Biochemist: Which surface does the binder cover? The target is a WYL domain-containing protein from Methanobacterium, and the binder is an antibody Fv.

Target: MKNVICSAIQSKKMIKFNYEDSARVAEPYCYGESKTGNEFLRAFQVKGKSKSGKPVGWKLFRASKIKSVAVTDKYFVIGHHYSKEPVIKNSHCCIKL

Starting design: VH: EVQLVQSGGGLVQPGRSLRLSCTASGFTFSSYGMSWVRQAPGKGLEWVGFIRSKFEGGTTEYAASVKGRFTISRDDSKSIAYLQMNSLKTEDTAVYYCTRGITKLDYWGQGTLVTVSS VL: DVVMTQSPLSLPVTPGEPASISCRSSQSLLKSDVLNYLDWYLQKPGQSPQLLIYLASNRESGVPDRFSGSGSGTDFTLKISRVEAEDVGVYYCMQHVQGFPYTFGPGTKVDIK

Folding the sequences together gives this model.
Amino acid sequence: MKNVICSAIQSKKMIKFNYEDSARVAEPYCYGESKTGNEFLRAFQVKGKSKSGKPVGWKLFRASKIKSVAVTDKYFVIGHHYSKEPVIKNSHCCIKL
Amino acid sequence: EVQLVQSGGGLVQPGRSLRLSCTASGFTFSSYGMSWVRQAPGKGLEWVGFIRSKFEGGTTEYAASVKGRFTISRDDSKSIAYLQMNSLKTEDTAVYYCTRGITKLDYWGQGTLVTVSS
Amino acid sequence: DVVMTQSPLSLPVTPGEPASISCRSSQSLLKSDVLNYLDWYLQKPGQSPQLLIYLASNRESGVPDRFSGSGSGTDFTLKISRVEAEDVGVYYCMQHVQGFPYTFGPGTKVDIK
Repeated sequence: MKNVICSAIQSKKMIKFNYEDSARVAEPYCYGESKTGNEFLRAFQVKGKSKSGKPVGWKLFRASKIKSVAVTDKYFVIGHHYSKEPVIKNSHCCIKL
Repeated sequence: EVQLVQSGGGLVQPGRSLRLSCTASGFTFSSYGMSWVRQAPGKGLEWVGFIRSKFEGGTTEYAASVKGRFTISRDDSKSIAYLQMNSLKTEDTAVYYCTRGITKLDYWGQGTLVTVSS
Repeated sequence: DVVMTQSPLSLPVTPGEPASISCRSSQSLLKSDVLNYLDWYLQKPGQSPQLLIYLASNRESGVPDRFSGSGSGTDFTLKISRVEAEDVGVYYCMQHVQGFPYTFGPGTKVDIK
């Protein structure tokens, strides 16, 4: 998981994955651990389901719920609205601005 | 450490077939597309084709010079990519490289020489 | 297909001096996302190619900072600020603007004078 997501972050490539039984496409920005050691992905979702009714936007994904991840052939441009995710205390990899 | 180890080359007559293998280690193979690039002796690099991750449907694309004769496949359980080369021509003589990725080719195998000669 | 050209095709260098390689494409490699779909590879003698620069100007991890890429549209440049002996080899540009096919330039052979 970590190595795939970090490769995509470093290359600025979109990822495709299943989350809570639905497909998502997202721009990955930061992957790391919370204070309790749980792993999270901070990403901008561009396609897929949303419980809030806003399927496009910033999301925080729990790594344990991410399945079938693929590094796509599509690049993304770094967005100006990216902000640090306070839940992620120890990053494994984050996008370099 | 990402590694791509290639096998299956050799000398073959025109019209015959060969299958090249590319065994991956050090990364989650099923999460990546794979590409093939060739280099004729003393010449430059030529893109051959790619295969997407199965999570993206495992679709393939080919250069016009090989389309219909070459087939790229993958076995995710064994972490192997294949290049099946049918109806080989002398102009297919080259070192064949497998690479990780589709657009960004960040890791390359050692290359396998295929010689097509009567 | 997008035709790629490089100049010079052969570049003799002296260690410690700068070097510059040009790559040109028959079509613009700049897409609406404002990215230039041009990568640079180095093939050292007897080795497989290695990625140096992706999307015109992004250095791949582990590539020394003496390598830099620039340009946009149809004209691109790879610069080596201070050539080292280990930089000898053939440099290829590659375009991937249309999803496929991908095309490489003819290569620039960099060698010590």

Structural biologist: It covers the target from helical Val4 to Lys16, plus a loop from Ser68 to Val77. Binder residues carry H: or L: for the heavy or light chain, numbered sequentially rather than by an antibody scheme; target residues have no prefix. Nothing here has been made or measured, so all structures and outcomes are predictions.

Biochemist: What does changing H:threonine 28 to serine do?

Structural biologist: The modelled interaction gets stronger, and this becomes the parent, the best design so far, on which new trials build. Threonine rests against Val4, while serine, a methyl group smaller, only grazes it. L:His96 also loses contact with Tyr75. These losses don't explain the gain.

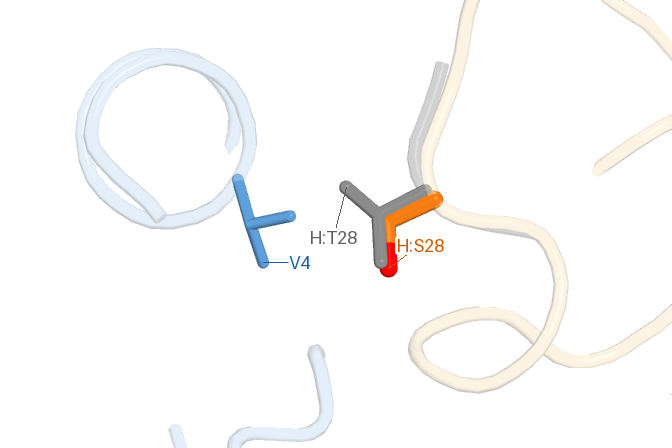
H:threonine 28 to serine beside Val4, with the old side chain gray, the new one orange and the target's residues blue. These views use one predicted model apiece and draw its polar contacts as dashes; the description keeps to bonds found in a majority of the models.

Biochemist: How about H:tyrosine 32 to serine, L:aspartate 33 to threonine and L:leucine 55 to methionine together?

Structural biologist: The calculation strongly disfavors them and finds no reliable binding arrangement. In the parent, H:Tyr32 hydrogen-bonds to Ser7 and lies against Val71, L:Asp33 brushes Val77, and L:Leu55 meets Tyr75. Serine is probably too short to replace the tyrosine, but any of the three could be responsible.

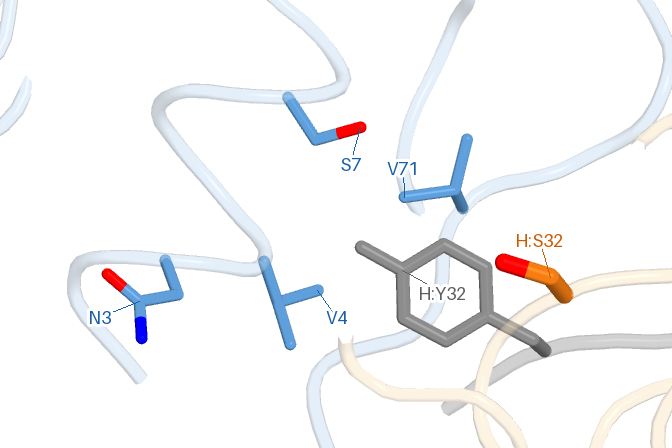
H:tyrosine 32 to serine, with Asn3, Val4, Ser7 and Val71.

Biochemist: And H:serine 53 to arginine with L:asparagine 58 to glycine?

Structural biologist: That pair is expected to hurt badly. The original residues only skim Ala70 and Lys12, respectively, yet the variant can't be placed with confidence. Arginine may crowd the target loop, or glycine may loosen its own.

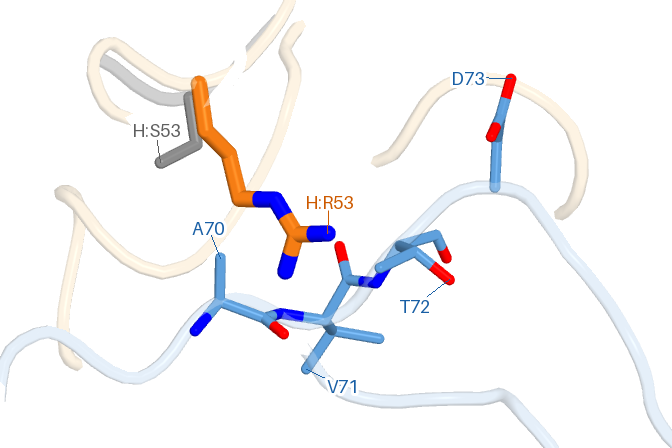
H:serine 53 to arginine, overlaid on the parent's pose near Ala70 through Asp73.

Biochemist: What happens with L:leucine 55 to valine alone?

Structural biologist: The modelled interaction gets weaker. Valine still touches Tyr75, as leucine does, and L:Leu35 now joins it there, so the contacts offer no clear reason.

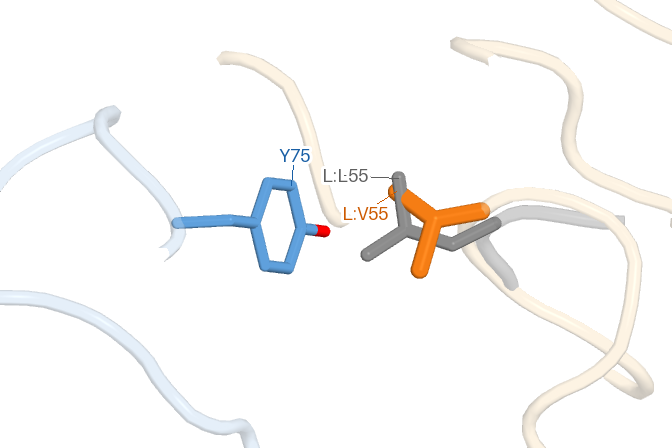
L:leucine 55 to valine beside Tyr75.

Biochemist: What about H:arginine 100 to glycine?

Structural biologist: It is computed to be unfavorable. Arginine hardly reaches Ser7 and glycine makes no lasting contact, but the effects spread. Although H:Tyr32 picks up Val4, H:Ile102 leaves Asp73, and hydrogen bonds disappear between H:Phe55 and Lys16 and between L:Tyr54 and Gln10. The arginine may support the shape of the binding loops.

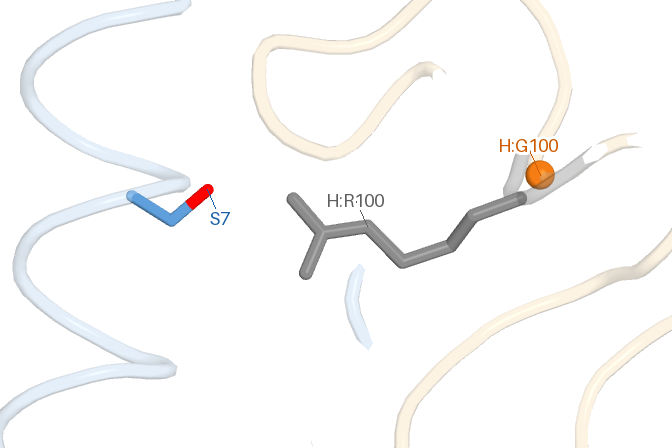
H:arginine 100 to glycine near Ser7.

Biochemist: What do H:tyrosine 32 to histidine and H:phenylalanine 55 to glycine do?

Structural biologist: They are heavily disfavored by the calculation, with no dependable pose. In the parent, H:Phe55 covers Ser68, Val69 and Ala70, and its backbone hydrogen-bonds to Lys16. Glycine removes the ring, and histidine may not span Ser7 and Val71 as tyrosine does. Either change could be the cause, and neither is kept.

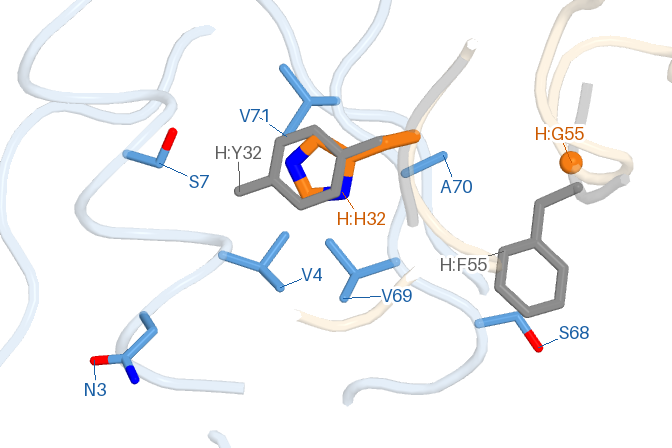
H:tyrosine 32 to histidine and H:phenylalanine 55 to glycine, overlaid on the parent's pose near Ser7 and Ser68 through Val71.

Biochemist: How does the trial of H:serine 53 to alanine with L:tyrosine 54 to phenylalanine go?

Structural biologist: It is favored by the calculation, so both changes join H:Ser28 in the new parent. H:Ala53 grazes Ala70 just as serine does. L:Phe54, a framework residue, stays against Ser11 but lacks the tyrosine's hydrogen bond to the Gln10 backbone and its contact with Tyr75. Meanwhile H:Phe55 gains packing against Lys16, Phe17 and Asn18. That may account for the benefit, though this trial can't assign it to either change.

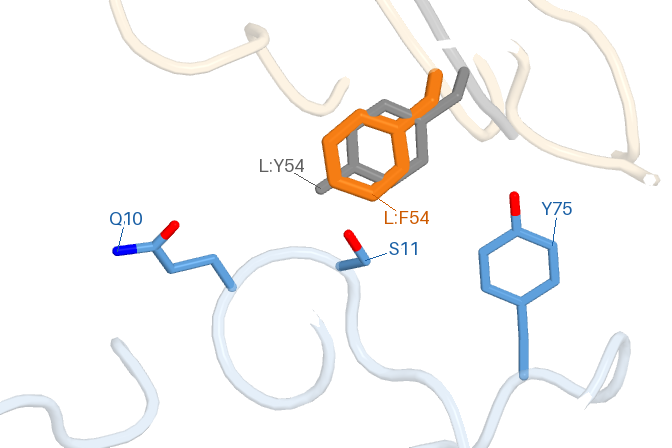
L:tyrosine 54 to phenylalanine, with Gln10, Ser11 and Tyr75.

Biochemist: What does L:tyrosine 37 to glycine do?

Structural biologist: It is expected to hurt greatly, and the binder's placement becomes uncertain. The tyrosine only brushes Tyr75 in this parent, so its ring may matter more for bracing neighboring binder residues.

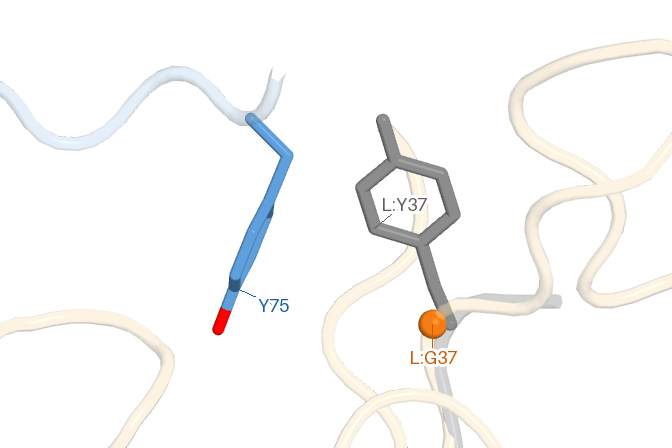
L:tyrosine 37 to glycine, overlaid on the parent's pose beside Tyr75.

Biochemist: And H:alanine 53 to leucine?

Structural biologist: The modelled interaction weakens. Leucine presses more fully against Ala70, and H:Glu56 gains a salt bridge to Lys16. However, H:Arg52 loses its salt bridge to Asp73, and H:Phe55 loses its Lys16 hydrogen bond and Asn18 contact. The added bulk seems to displace the loop.

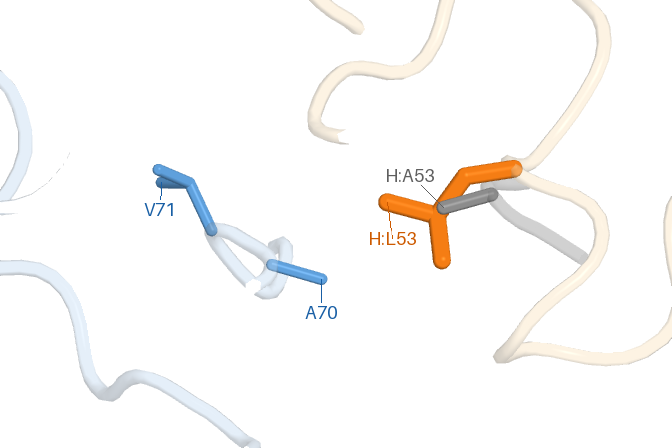
H:alanine 53 to leucine, with Ala70 and Val71.

Biochemist: What of H:phenylalanine 55 to proline, H:threonine 103 to serine and H:lysine 104 to methionine?

Structural biologist: Together they are computed to be very unfavorable, leaving no trustworthy pose. In the parent, H:Phe55 spans Lys16 to Asn18, Ser68 and Ala70; H:Thr103 hydrogen-bonds to Lys13 and Tyr75; and H:Lys104 hydrogen-bonds to Ser11. Proline lacks the aromatic surface and methionine the amino group, but their effects can't be separated.

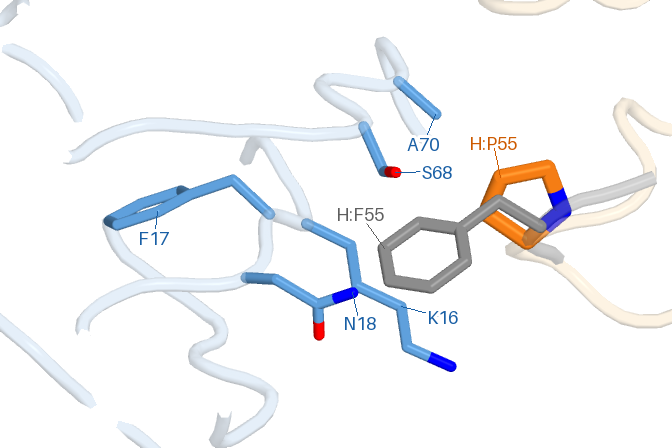
H:phenylalanine 55 to proline, overlaid on the parent's pose near Lys16, Phe17, Asn18, Ser68 and Ala70.

Biochemist: How about H:threonine 103 to aspartate with L:leucine 55 to valine?

Structural biologist: The modelled interaction is essentially unchanged, so the parent stays. Aspartate trades threonine's hydrogen bonds and Tyr75 packing for a salt bridge with Lys13. L:Val55 remains on Tyr75, where L:Leu35 and L:Phe54 arrive and L:His96 departs. Gains and losses may cancel.

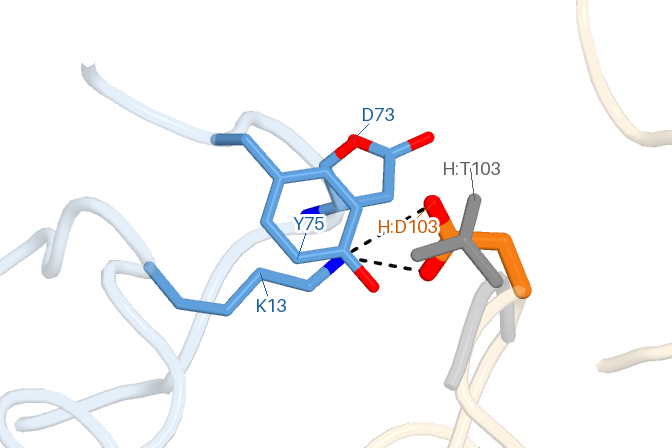
H:threonine 103 to aspartate, with Lys13, Asp73 and Tyr75.

Biochemist: And L:phenylalanine 54 to leucine?

Structural biologist: The calculation disfavors it sharply and yields no convincing complex. Phenylalanine and tyrosine both sit against Ser11, which suggests that this site needs a flat ring and that hydrophobicity alone is insufficient.

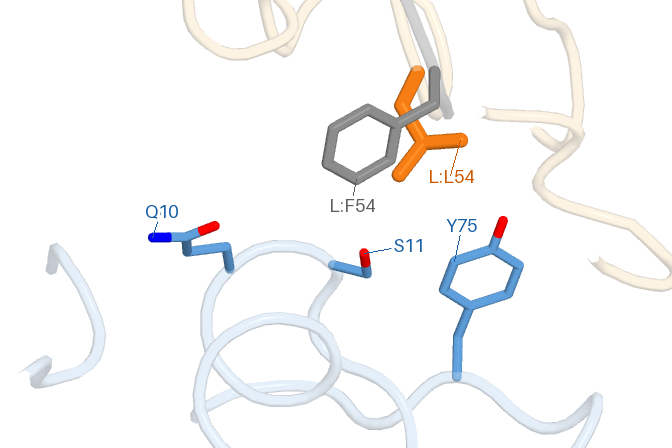
L:phenylalanine 54 to leucine, overlaid on the parent's pose near Gln10, Ser11 and Tyr75.

Biochemist: What comes of L:serine 32 to phenylalanine, L:leucine 35 to valine and L:phenylalanine 54 to tyrosine?

Structural biologist: They are expected to hurt severely, with the pose unresolved. In the parent, L:Ser32 has no stable target contact, L:Leu35 meets Val77, and L:Phe54 meets Ser11. Earlier parents accommodate L:Tyr54, so the bulky L:Phe32 or shorter L:Val35 is the likelier cause.

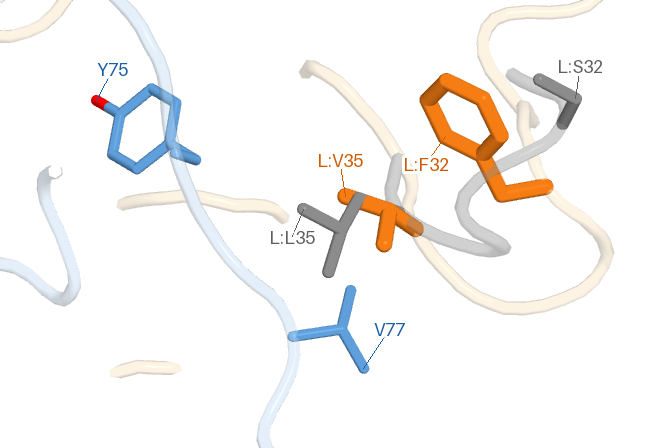
L:serine 32 to phenylalanine and L:leucine 35 to valine, overlaid on the parent's pose near Tyr75 and Val77.

Biochemist: What about H:alanine 53 to serine, H:threonine 103 to aspartate and L:leucine 55 to valine?

Structural biologist: The modelled interaction gets stronger, giving a new parent. H:Asp103 replaces threonine's contacts with a Lys13 salt bridge and packing against Asp73. L:Leu35 and L:Phe54 join L:Val55 on Tyr75, while H:Phe55 gives up its packing on Lys16 through Asn18. Only H:Ser53 distinguishes this from the neutral trial, so serine is expected to help in this setting, although its faint contact with Ala70, like alanine's, doesn't show why.

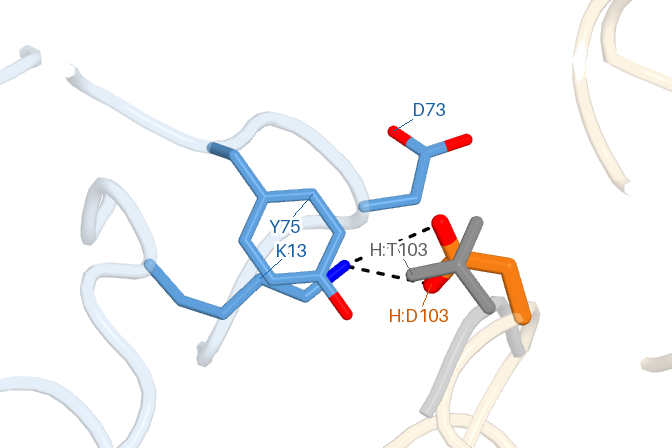
H:threonine 103 to aspartate among Lys13, Asp73 and Tyr75.

Biochemist: How does H:isoleucine 102 to phenylalanine fare?

Structural biologist: It is computed to be unfavorable. The ring keeps isoleucine's contact with Asp73 and adds Thr72, and H:Glu56 no longer sits near the like charge of Asp73. But the salt bridge from H:Arg52 to Asp73 breaks, which may outweigh both.

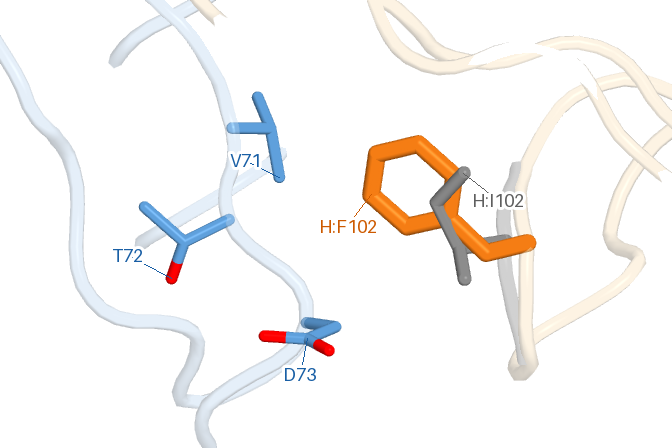
H:isoleucine 102 to phenylalanine, with Val71, Thr72 and Asp73.

Biochemist: And H:tyrosine 32 to tryptophan, L:leucine 35 to phenylalanine and L:phenylalanine 54 to methionine?

Structural biologist: The set is strongly disfavored by the calculation, and no clear pose emerges. Larger rings may not fit where H:Tyr32 meets Ser7 and Val71 or where L:Leu35 meets Tyr75 and Val77. Methionine also removes the ring lying against Ser11 and Tyr75.

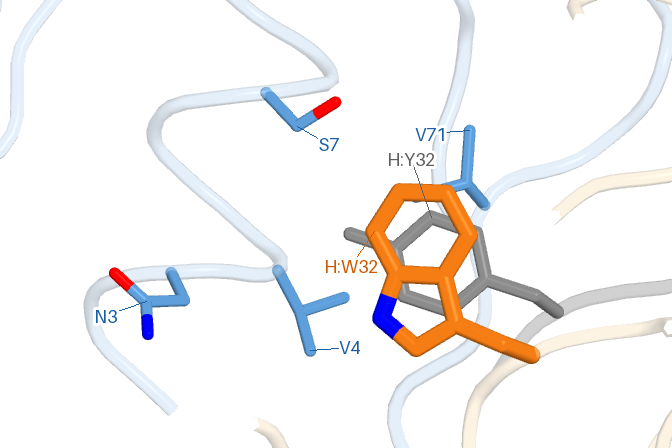
H:tyrosine 32 to tryptophan, with Asn3, Val4, Ser7 and Val71.

Biochemist: What about L:leucine 35 to valine with L:leucine 38 to valine?

Structural biologist: The modelled interaction gets much weaker. L:Val35 keeps Tyr75 but no longer reaches Val77. Neither L:Leu38 nor its replacement steadily contacts the target, so any effect there is probably on the binder's own packing.

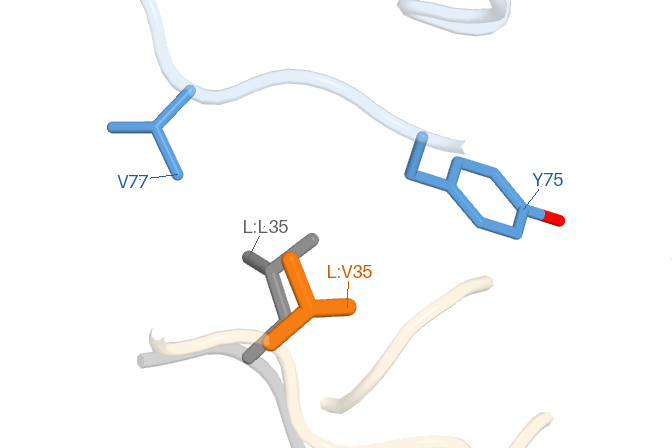
L:leucine 35 to valine, with Tyr75 and Val77.

Biochemist: Which design comes out best overall?

Structural biologist: The one carrying H:Ser28, H:Asp103, L:Phe54 and L:Val55, with H:Ser53 restored. The calculation favors it far above the start and predicts its interface confidently.

Final design: VH: EVQLVQSGGGLVQPGRSLRLSCTASGFSFSSYGMSWVRQAPGKGLEWVGFIRSKFEGGTTEYAASVKGRFTISRDDSKSIAYLQMNSLKTEDTAVYYCTRGIDKLDYWGQGTLVTVSS VL: DVVMTQSPLSLPVTPGEPASISCRSSQSLLKSDVLNYLDWYLQKPGQSPQLLIFVASNRESGVPDRFSGSGSGTDFTLKISRVEAEDVGVYYCMQHVQGFPYTFGPGTKVDIK

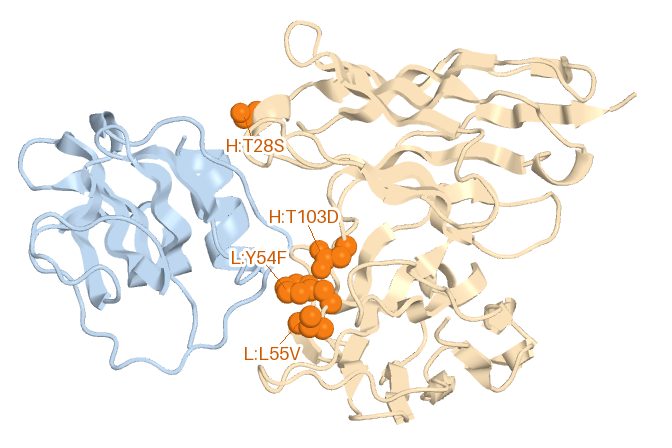
The final complex, with the target pale blue, the binder pale orange and side chains that differ from the start as orange spheres.

Biochemist: So what does this target want from a binder?

Structural biologist: The predictions favor aromatic rings at H:Tyr32 against Ser7 and Val71, H:Phe55 against Ser68 and Ala70, and L:Phe54 against Ser11. They favor nonpolar packing around Tyr75 from L:Leu35, L:Tyr37, L:Phe54 and L:Val55, with the leucine long enough to reach Val77. The polar anchors are salt bridges from H:Arg52 to Asp73 and H:Asp103 to Lys13, plus hydrogen bonds from H:Ser31 to the Val69 and Val71 backbone, H:Lys104 to Ser11 and L:Asn58 to Lys12.

Small side chains suit H:28 and H:53, while L:Val55 is favored only in combination. The predictions disfavor glycine at H:100 or L:37, losing the ring at L:54, and extra bulk at H:53 or H:102 that gains packing at the cost of the Asp73 salt bridge.